# Side-chain replacements in a minibinder against FliS

The target was the flagellar secretion chaperone FliS from Verrucomicrobiota.

Target sequence: MKSNAASYKRAAIMSASPERLILMLYDGALSAMRRAKEGFRMDCVKARNETISNNLIKAQNIFGELQRSLRSDKNAEFSERMFELYEFYNLKLNEANFKKVEEPIDTVIRLFQDIRDAWAEALSKQTAPSTPAPANLSAGVGGGLSLRA

Starting binder: MSKKEKKKSKEERKEEFLKKIEELVEEAKKSPNDKEKLEKIKDKLDELFKEYKDVLDTPEELNKFFVKAIPVNPILISFLIKREKLEKRVLKIL

A model of the two together, with the target as the first chain:
Amino acid sequence: MKSNAASYKRAAIMSASPERLILMLYDGALSAMRRAKEGFRMDCVKARNETISNNLIKAQNIFGELQRSLRSDKNAEFSERMFELYEFYNLKLNEANFKKVEEPIDTVIRLFQDIRDAWAEALSKQTAPSTPAPANLSAGVGGGLSLRA
Amino acid sequence: MSKKEKKKSKEERKEEFLKKIEELVEEAKKSPNDKEKLEKIKDKLDELFKEYKDVLDTPEELNKFFVKAIPVNPILISFLIKREKLEKRVLKIL
């Protein structure tokens, strides 16, 4: 019998737009990489190595799924370059896991956080009204207040 | 009369690329519901990445240009995604 949390996650995934699904993968990869970094602070060698390895593998699997989700038909150059970027992330995570060093994880998090944030912002603008940003809220408040003051 | 005129520097080409990406972003913002125009902008973005592939020689540079390109429009970027059974693949991964 599945928990209520697992049922909500399944329902959220099964109803999400493709763009939202990609954001879920982005957040999943970042979360996994951060959990792998937590593994470096564990006292037990077995738990440390398992935590690092399991979470880095999860992040690499997510990047692999992002690679497999790319279309290659019409916009082949853009897709090919995205594929190369995901491959770079996976190589760095593989390095971190093989050598048990943290720095390559930090490199991927820094770079990929920027990608995730740009995607999330672009997605939020997709739902925003297409009215002009009112300079008048700030300029209207500022302009109105300045004129009255 | 400079030998520079035979080739633009890589830094000059990066600046051009960024500027052209920014122009496409602003063009997309002006027509957020014009699907035909947004499709043309998507095609132009792909051609830009093809034209400027010589400046995408490090993963850090590639990352930077992708960050700049994403705001063009998430619907345009979503055309880069195989949608069939994506939700099932995501459920399996997550």
């Amino acid at each position: 019998m599945k928990s209520n949390a697992a049922s909500y996650k399944r329902a959220a995934i099964m109803s999400a737009s493709p763009e939202r699904l990609i954001l879920m993968l982005y957040d999943g990869a970042l979360s996994a990489m951060r959990r792998a970094k937590e593994g470096f602070r564990m006292d037990c060698v077995k738990a440390r190595n398992e935590t690092i390895s399991n979470n880095l593998i999860k992040a690499q699997n997510i990047f692999g799924e992002l690679q497999r989700s790319l279309r290659s038909d019409k916009n082949a150059e853009f897709s090919e370059r995205m594929f190369e970027l995901y491959e770079f992330y996976n190589l760095k995570l593989n390095e971190a896991n093989f050598k048990k060093v943290e720095e390559p994880i930090d490199t991927v998090i820094r770079l990929f956080q920027d990608i995730r944030d740009a995607w999330a912002e672009a997605l939020s603008k997709q739902t925003a009204p297409s009215t002009p940003a009112p300079a008048n809220l700030s300029a209207g408040v500022g302009g109105g207040l300045s004129l009255r003051a | 009369m400079s030998k520079k005129e035979k080739k633009k520097s890589k830094e000059e080409r990066k600046e051009e690329f960024l500027k052209k990406i920014e122009e496409l972003v602003e063009e997309a913002k002006k027509s957020p519901n014009d699907k035909e125009k947004l499709e043309k902008i998507k095609d132009k973005l792909d051609e830009l990445f093809k034209e400027y592939k010589d400046v995408l020689d490090t993963p850090e540079e590639l990352n930077k240009f992708f960050v700049k390109a994403i705001p063009v429009n998430p619907i345009l970027i979503s055309f880069l995604i195989k949608r069939e059974k994506l939700e099932k693949r995501v459920l399996k991964i997550l």

All structures and binding effects described here came from computational prediction, and none was measured in a laboratory.

## Step 1: V67K + L80E + R89K + I93Y

V67K + L80E + R89K + I93Y had essentially no effect on predicted binding. K67 gained a salt bridge to target D114 but left I115, while E80 lost the leucine's contact with target F78. K89 still paired with target E65, and Y93 still lay against target N61 and I62. The pose shifted, and gains may have offset losses. The starting binder remained the parent.

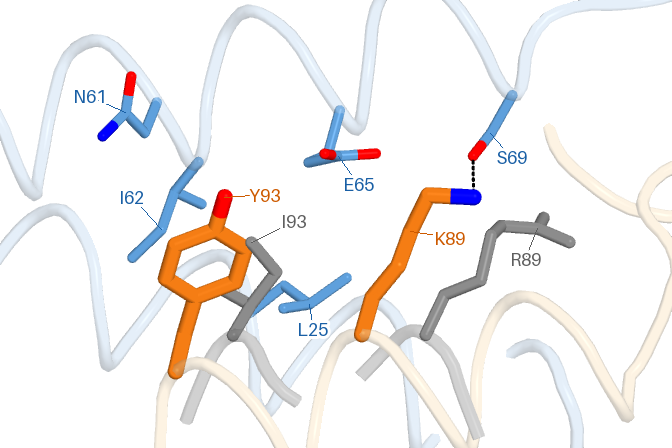
I93Y and R89K, with old side chains in gray and new in orange, beside target N61, I62, E65 and S69 in blue. In every panel, a dashed line is a polar contact in that particular model; a bond that most other predictions lack is treated as absent in the text.

## Step 2: L62V + L91F

Here L62V + L91F kept predicted binding steady. The shorter V62 scarcely reached target R81 and L85, suggesting that the leucine's contacts there were dispensable. F91 covered target R10 and I13 as L91 had, with no evident benefit from the ring. Neither replacement was kept.

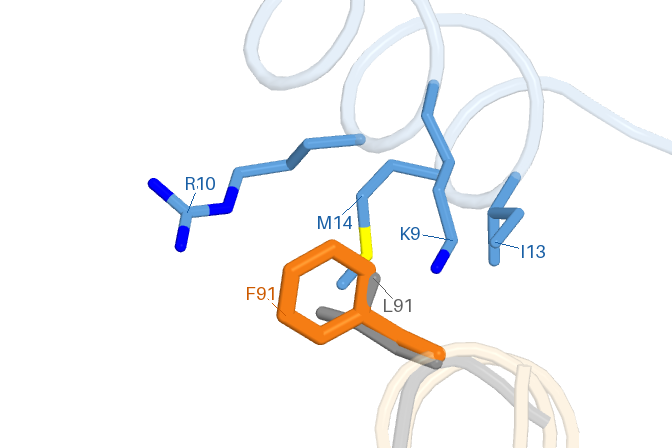
L91F beside target K9, R10, I13 and M14.

## Step 3: L62M + S78K

Following L62M + S78K, the modelled complex was about equally stable. M62 touched target R81 but no longer L85, and K78 gave up the serine's hydrogen bond to target E19. Neither lost contact appeared essential, and the parent was unchanged.

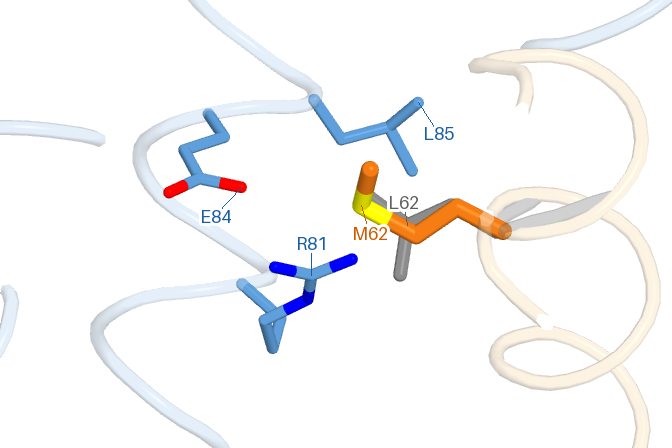
L62M near target R81, E84 and L85.

## Step 4: K42R + R83K + L86V + V90A

K42R + R83K + L86V + V90A made no appreciable difference to computed binding. R42 lost a hydrogen bond to target N75, and K83 traded a salt bridge with target E19 for hydrogen bonds to the backbone of M14 and A16. The smaller V86 and A90 covered less hydrophobic surface in a shifted pose. The new backbone bonds may have compensated, but the set was not adopted.

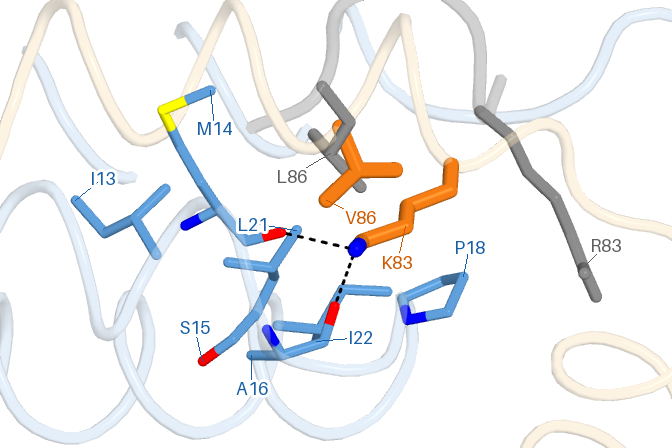
R83K and L86V with target M14, A16, P18 and L21.

## Step 5: N63I + F79I

Here N63I + F79I lowered predicted binding. I63 stayed among target L85, L111 and I115 without the asparagine's hydrogen bonds to target Y89 and the L111 backbone. I79 reached target N75 and F78, while neighbouring binder L80 lost its backbone bond to target R71. A bulky nonpolar group may have fitted poorly beside target Y89, though either replacement could have been responsible. Both were dropped.

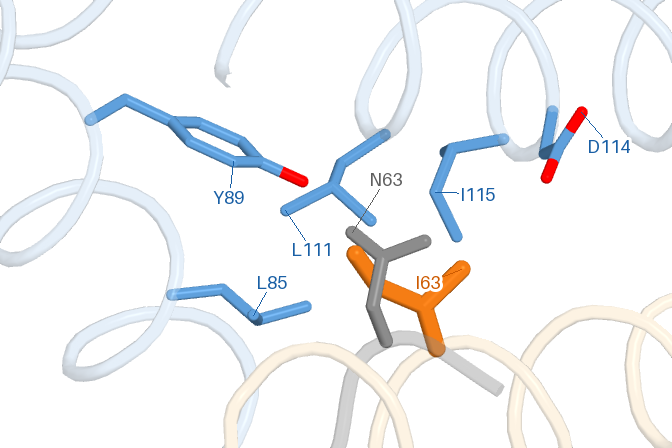
N63I among target L85, Y89, L111 and I115.

## Step 6: N63T + K68A

Following N63T + K68A, the complex was predicted to be more stable, and this design became the parent. T63 rested against target L111 and I115, also without the asparagine's hydrogen bonds, so their loss alone could not explain step 5. Position 68 made no consistent contact before or after, while binder V67 gained target A118. Threonine's compactness or alanine's preference for helices may have helped.

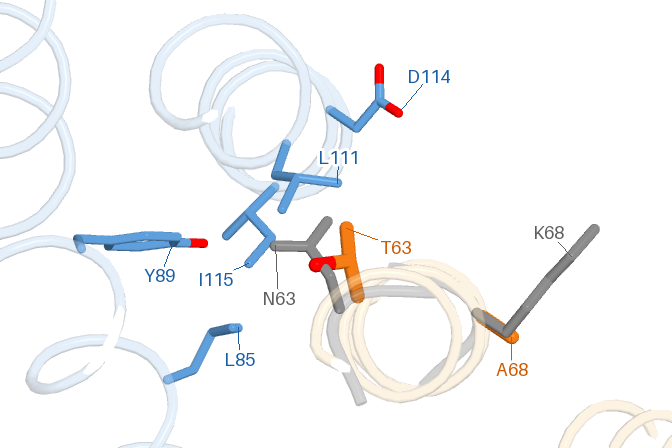
N63T and K68A, shown with target Y89, L111, D114 and I115.

## Step 7: K53N + L62S + F66L + P74V

K53N + L62S + F66L + P74V improved predicted binding, and all were carried forward. N53 formed a hydrogen bond to target R81, which the like-charged lysine had only grazed. S62 left the interface, and L66 kept target F78, R81 and M82 but lost L85. V74 retained target A122 and exchanged Q126 for W119 and L123. That hydrophobic contact, along with removal of a proline from a helix, plausibly helped, although no replacement was tested alone.

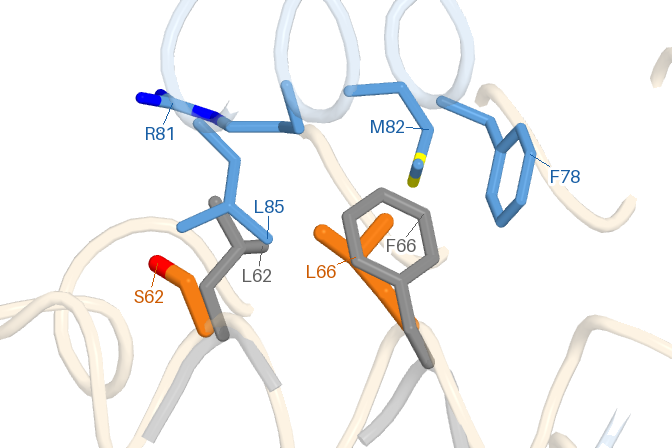
F66L and L62S beside target F78, R81, M82 and L85.

## Step 8: D46Y + N73Y

Here D46Y + N73Y left computed binding about level. Y46 lay against target E77, giving up the aspartate's hydrogen bonds to the backbone of target E77 and F78. Y73 kept target F78 and added W119, so aromatic contact may have balanced the polar loss. The parent stayed as it was.

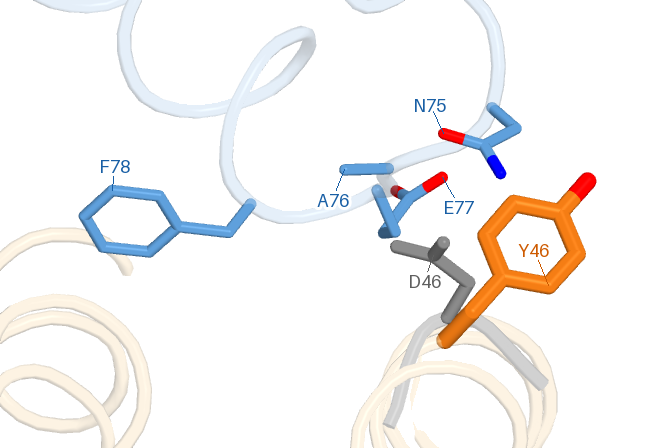
D46Y next to target N75, A76, E77 and F78.

## Step 9: L56M + L66V

Following L56M + L66V, the complex had much the same predicted stability. M56 stayed against target R81 and added a hydrogen bond through its own backbone. V66 kept target F78 and M82 while exchanging R81 for L85 and I115, suggesting that this patch accepted several hydrophobic shapes. The pair was not retained.

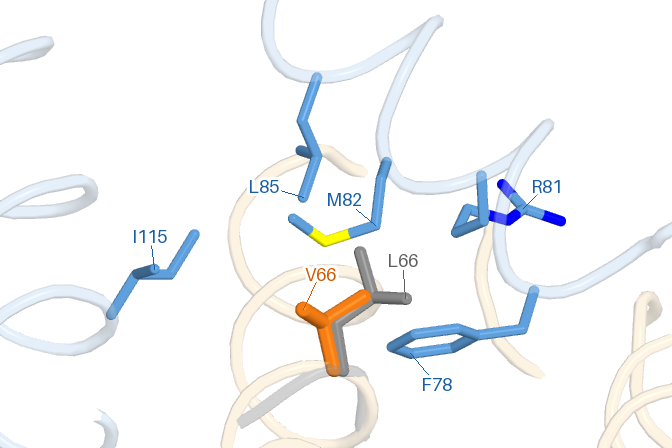
L66V among target F78, M82, L85 and I115.

## Step 10: L56Q + E60H + L66A + L86R

L56Q + E60H + L66A + L86R greatly weakened predicted binding and was discarded. Q56 still touched target R81, but H60 lost the salt bridge to target R110, and A66 hardly reached target F78 and M82. R86 gave up the leucine's close fit against target P18, L21 and I22, and binder R83 lost its bonds to the target backbone. Underfilling one hydrophobic patch while bringing a charge to another was a likely cause, though the individual costs were unresolved.

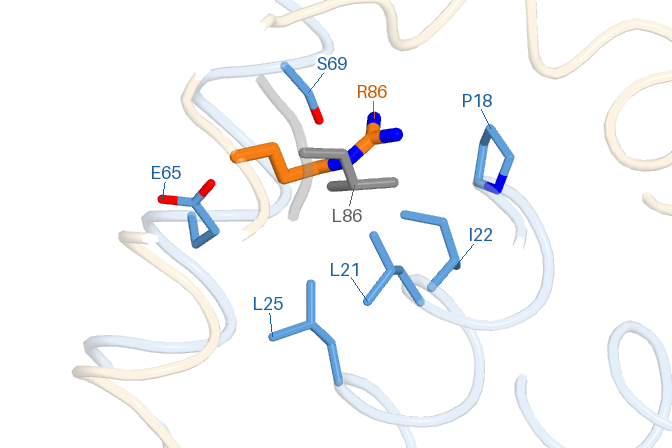
L86R near target P18, L21, I22 and E65.

## Step 11: D46E + F49L

Here D46E + F49L reduced predicted binding, so the parent stood. E46 preserved the hydrogen bonds to the backbone of target E77 and F78, and L49 touched those residues as F49 had. The contacts did not explain the decline.

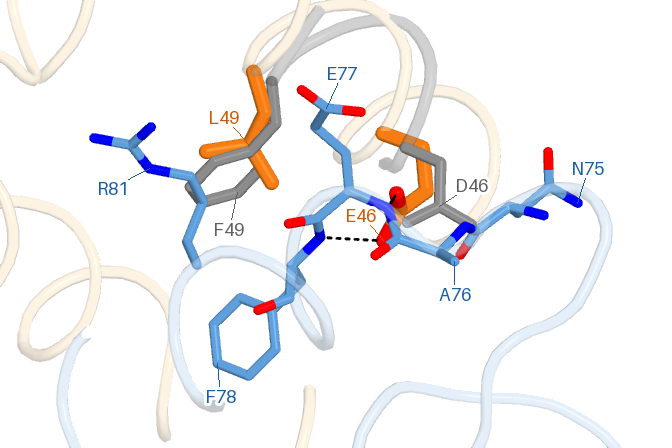
D46E and F49L beside target A76, E77 and F78.

## Step 12: P71F + L80F

Following P71F + L80F, the modelled complex was about as stable as before. F71 met target A122, like the proline. Whereas L80 had only brushed target S72, F80 nestled against target L70, F78, M82 and W119. Losses elsewhere, including binder I70's contact with target I115, may have cancelled the extra packing. Neither replacement went forward.

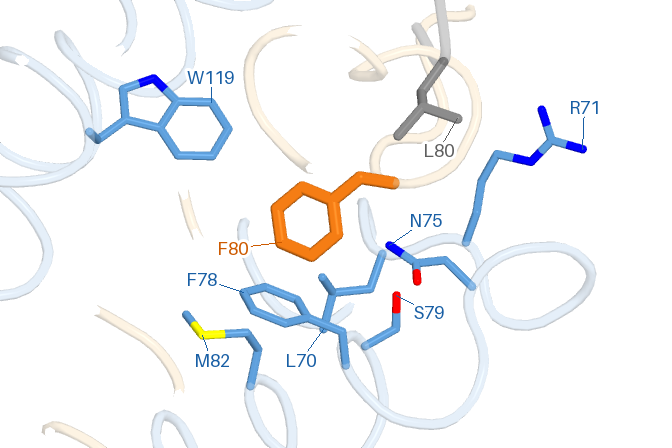
L80F among target L70, F78, M82 and W119, with the old binder overlaid on the new pose.

## Step 13: L66V + E87R + R89I + I93V

L66V + E87R + R89I + I93V had no clear effect on predicted binding. V66 again held target F78 and M82. R87 gained a hydrogen bond to the backbone of target M14 as binder R83 lost its own. I89 swapped the salt bridge with target E65 for packing against L25 and E65, and V93 kept only target I62. These exchanges appeared to even out, and the parent was retained.

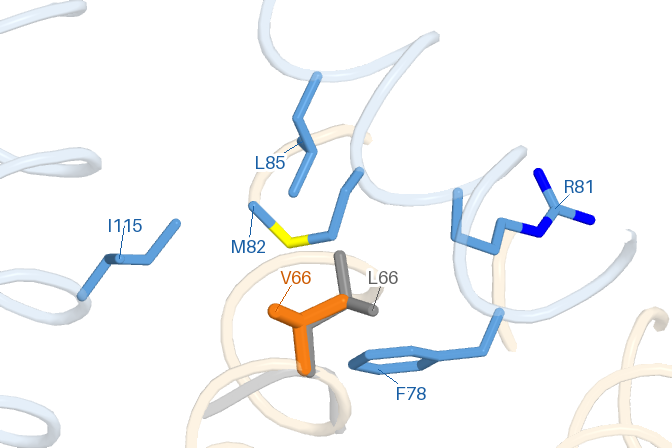
L66V with target F78, R81, M82 and L85.

## Step 14: F49A + V90L

Here F49A + V90L lowered computed binding and was set aside. A49 lost the ring's contacts with target E77 and F78. L90 touched target I13, L21 and L25 as valine had, but binder L94 lost its hold on target K9 and M24. The missing ring was a plausible cause, consistent with step 11, although the larger L90 may also have displaced the binder's tail.

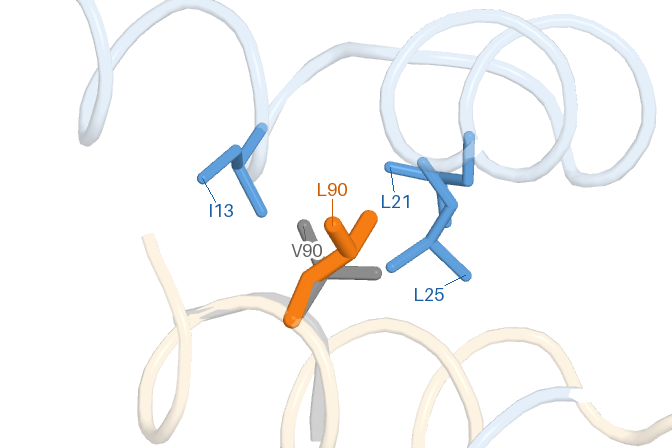
V90L against target I13, L21 and L25.

## Step 15: D46F + I70F

Following D46F + I70F, the complex was predicted to be less stable, and the parent was kept. F46 lost the hydrogen bonds to the backbone of target E77 and F78. F70 added target F78 and M82, but binder T63 and V67 lost target L111 and D114, respectively. Since an aromatic residue at position 46 had been tolerated in step 8, crowding by F70 was a reasonable but unproven explanation.

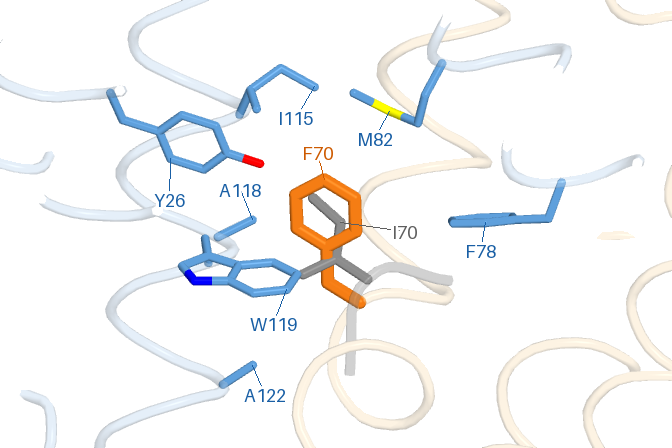
I70F among target F78, M82, I115, A118 and W119.

## The design carrying K53N + L62S + T63, L66, A68 and V74

The best design overall came from step 7, combining N63T + K68A with K53N + L62S + F66L + P74V.

Final binder: MSKKEKKKSKEERKEEFLKKIEELVEEAKKSPNDKEKLEKIKDKLDELFKEYNDVLDTPEESTKFLVAAIPVNVILISFLIKREKLEKRVLKIL

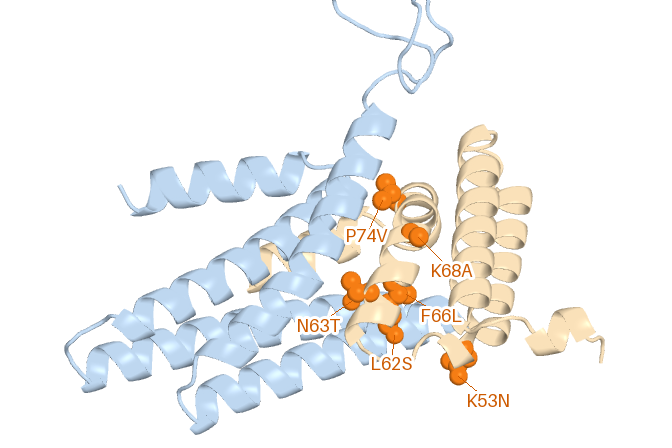
The whole final complex, with the target in pale blue, the binder in pale orange and side chains changed from the start as orange spheres.

## What the predictions favored

The predictions favored medium-sized hydrophobic side chains along one binder helix: L66 against target F78 and M82, I70 against target I115 and W119, and V74 against target W119 and L123, accompanied by a compact T63. On the next helix, binder L86 and V90 covered the nonpolar patch around target I13, P18 and L21. An aromatic F49 appeared useful beside target F78.

Polar partners bordered these patches. Binder D46 and R83 bonded to the target backbone, while binder N53, E60 and R89 met target R81, R110 and E65, respectively. Binder positions 62, 80, 89, 91 and 93 tolerated varied side chains, and extra contact alone did not ensure better predicted binding.

Because replacements always came in groups, the cautions remained inferences. The predictions disfavored designs that removed the ring at binder position 49, paired isoleucines at 63 and 79, or paired phenylalanines at 46 and 70. They most strongly disfavored the set that cut position 66 to alanine and placed a charge at 86.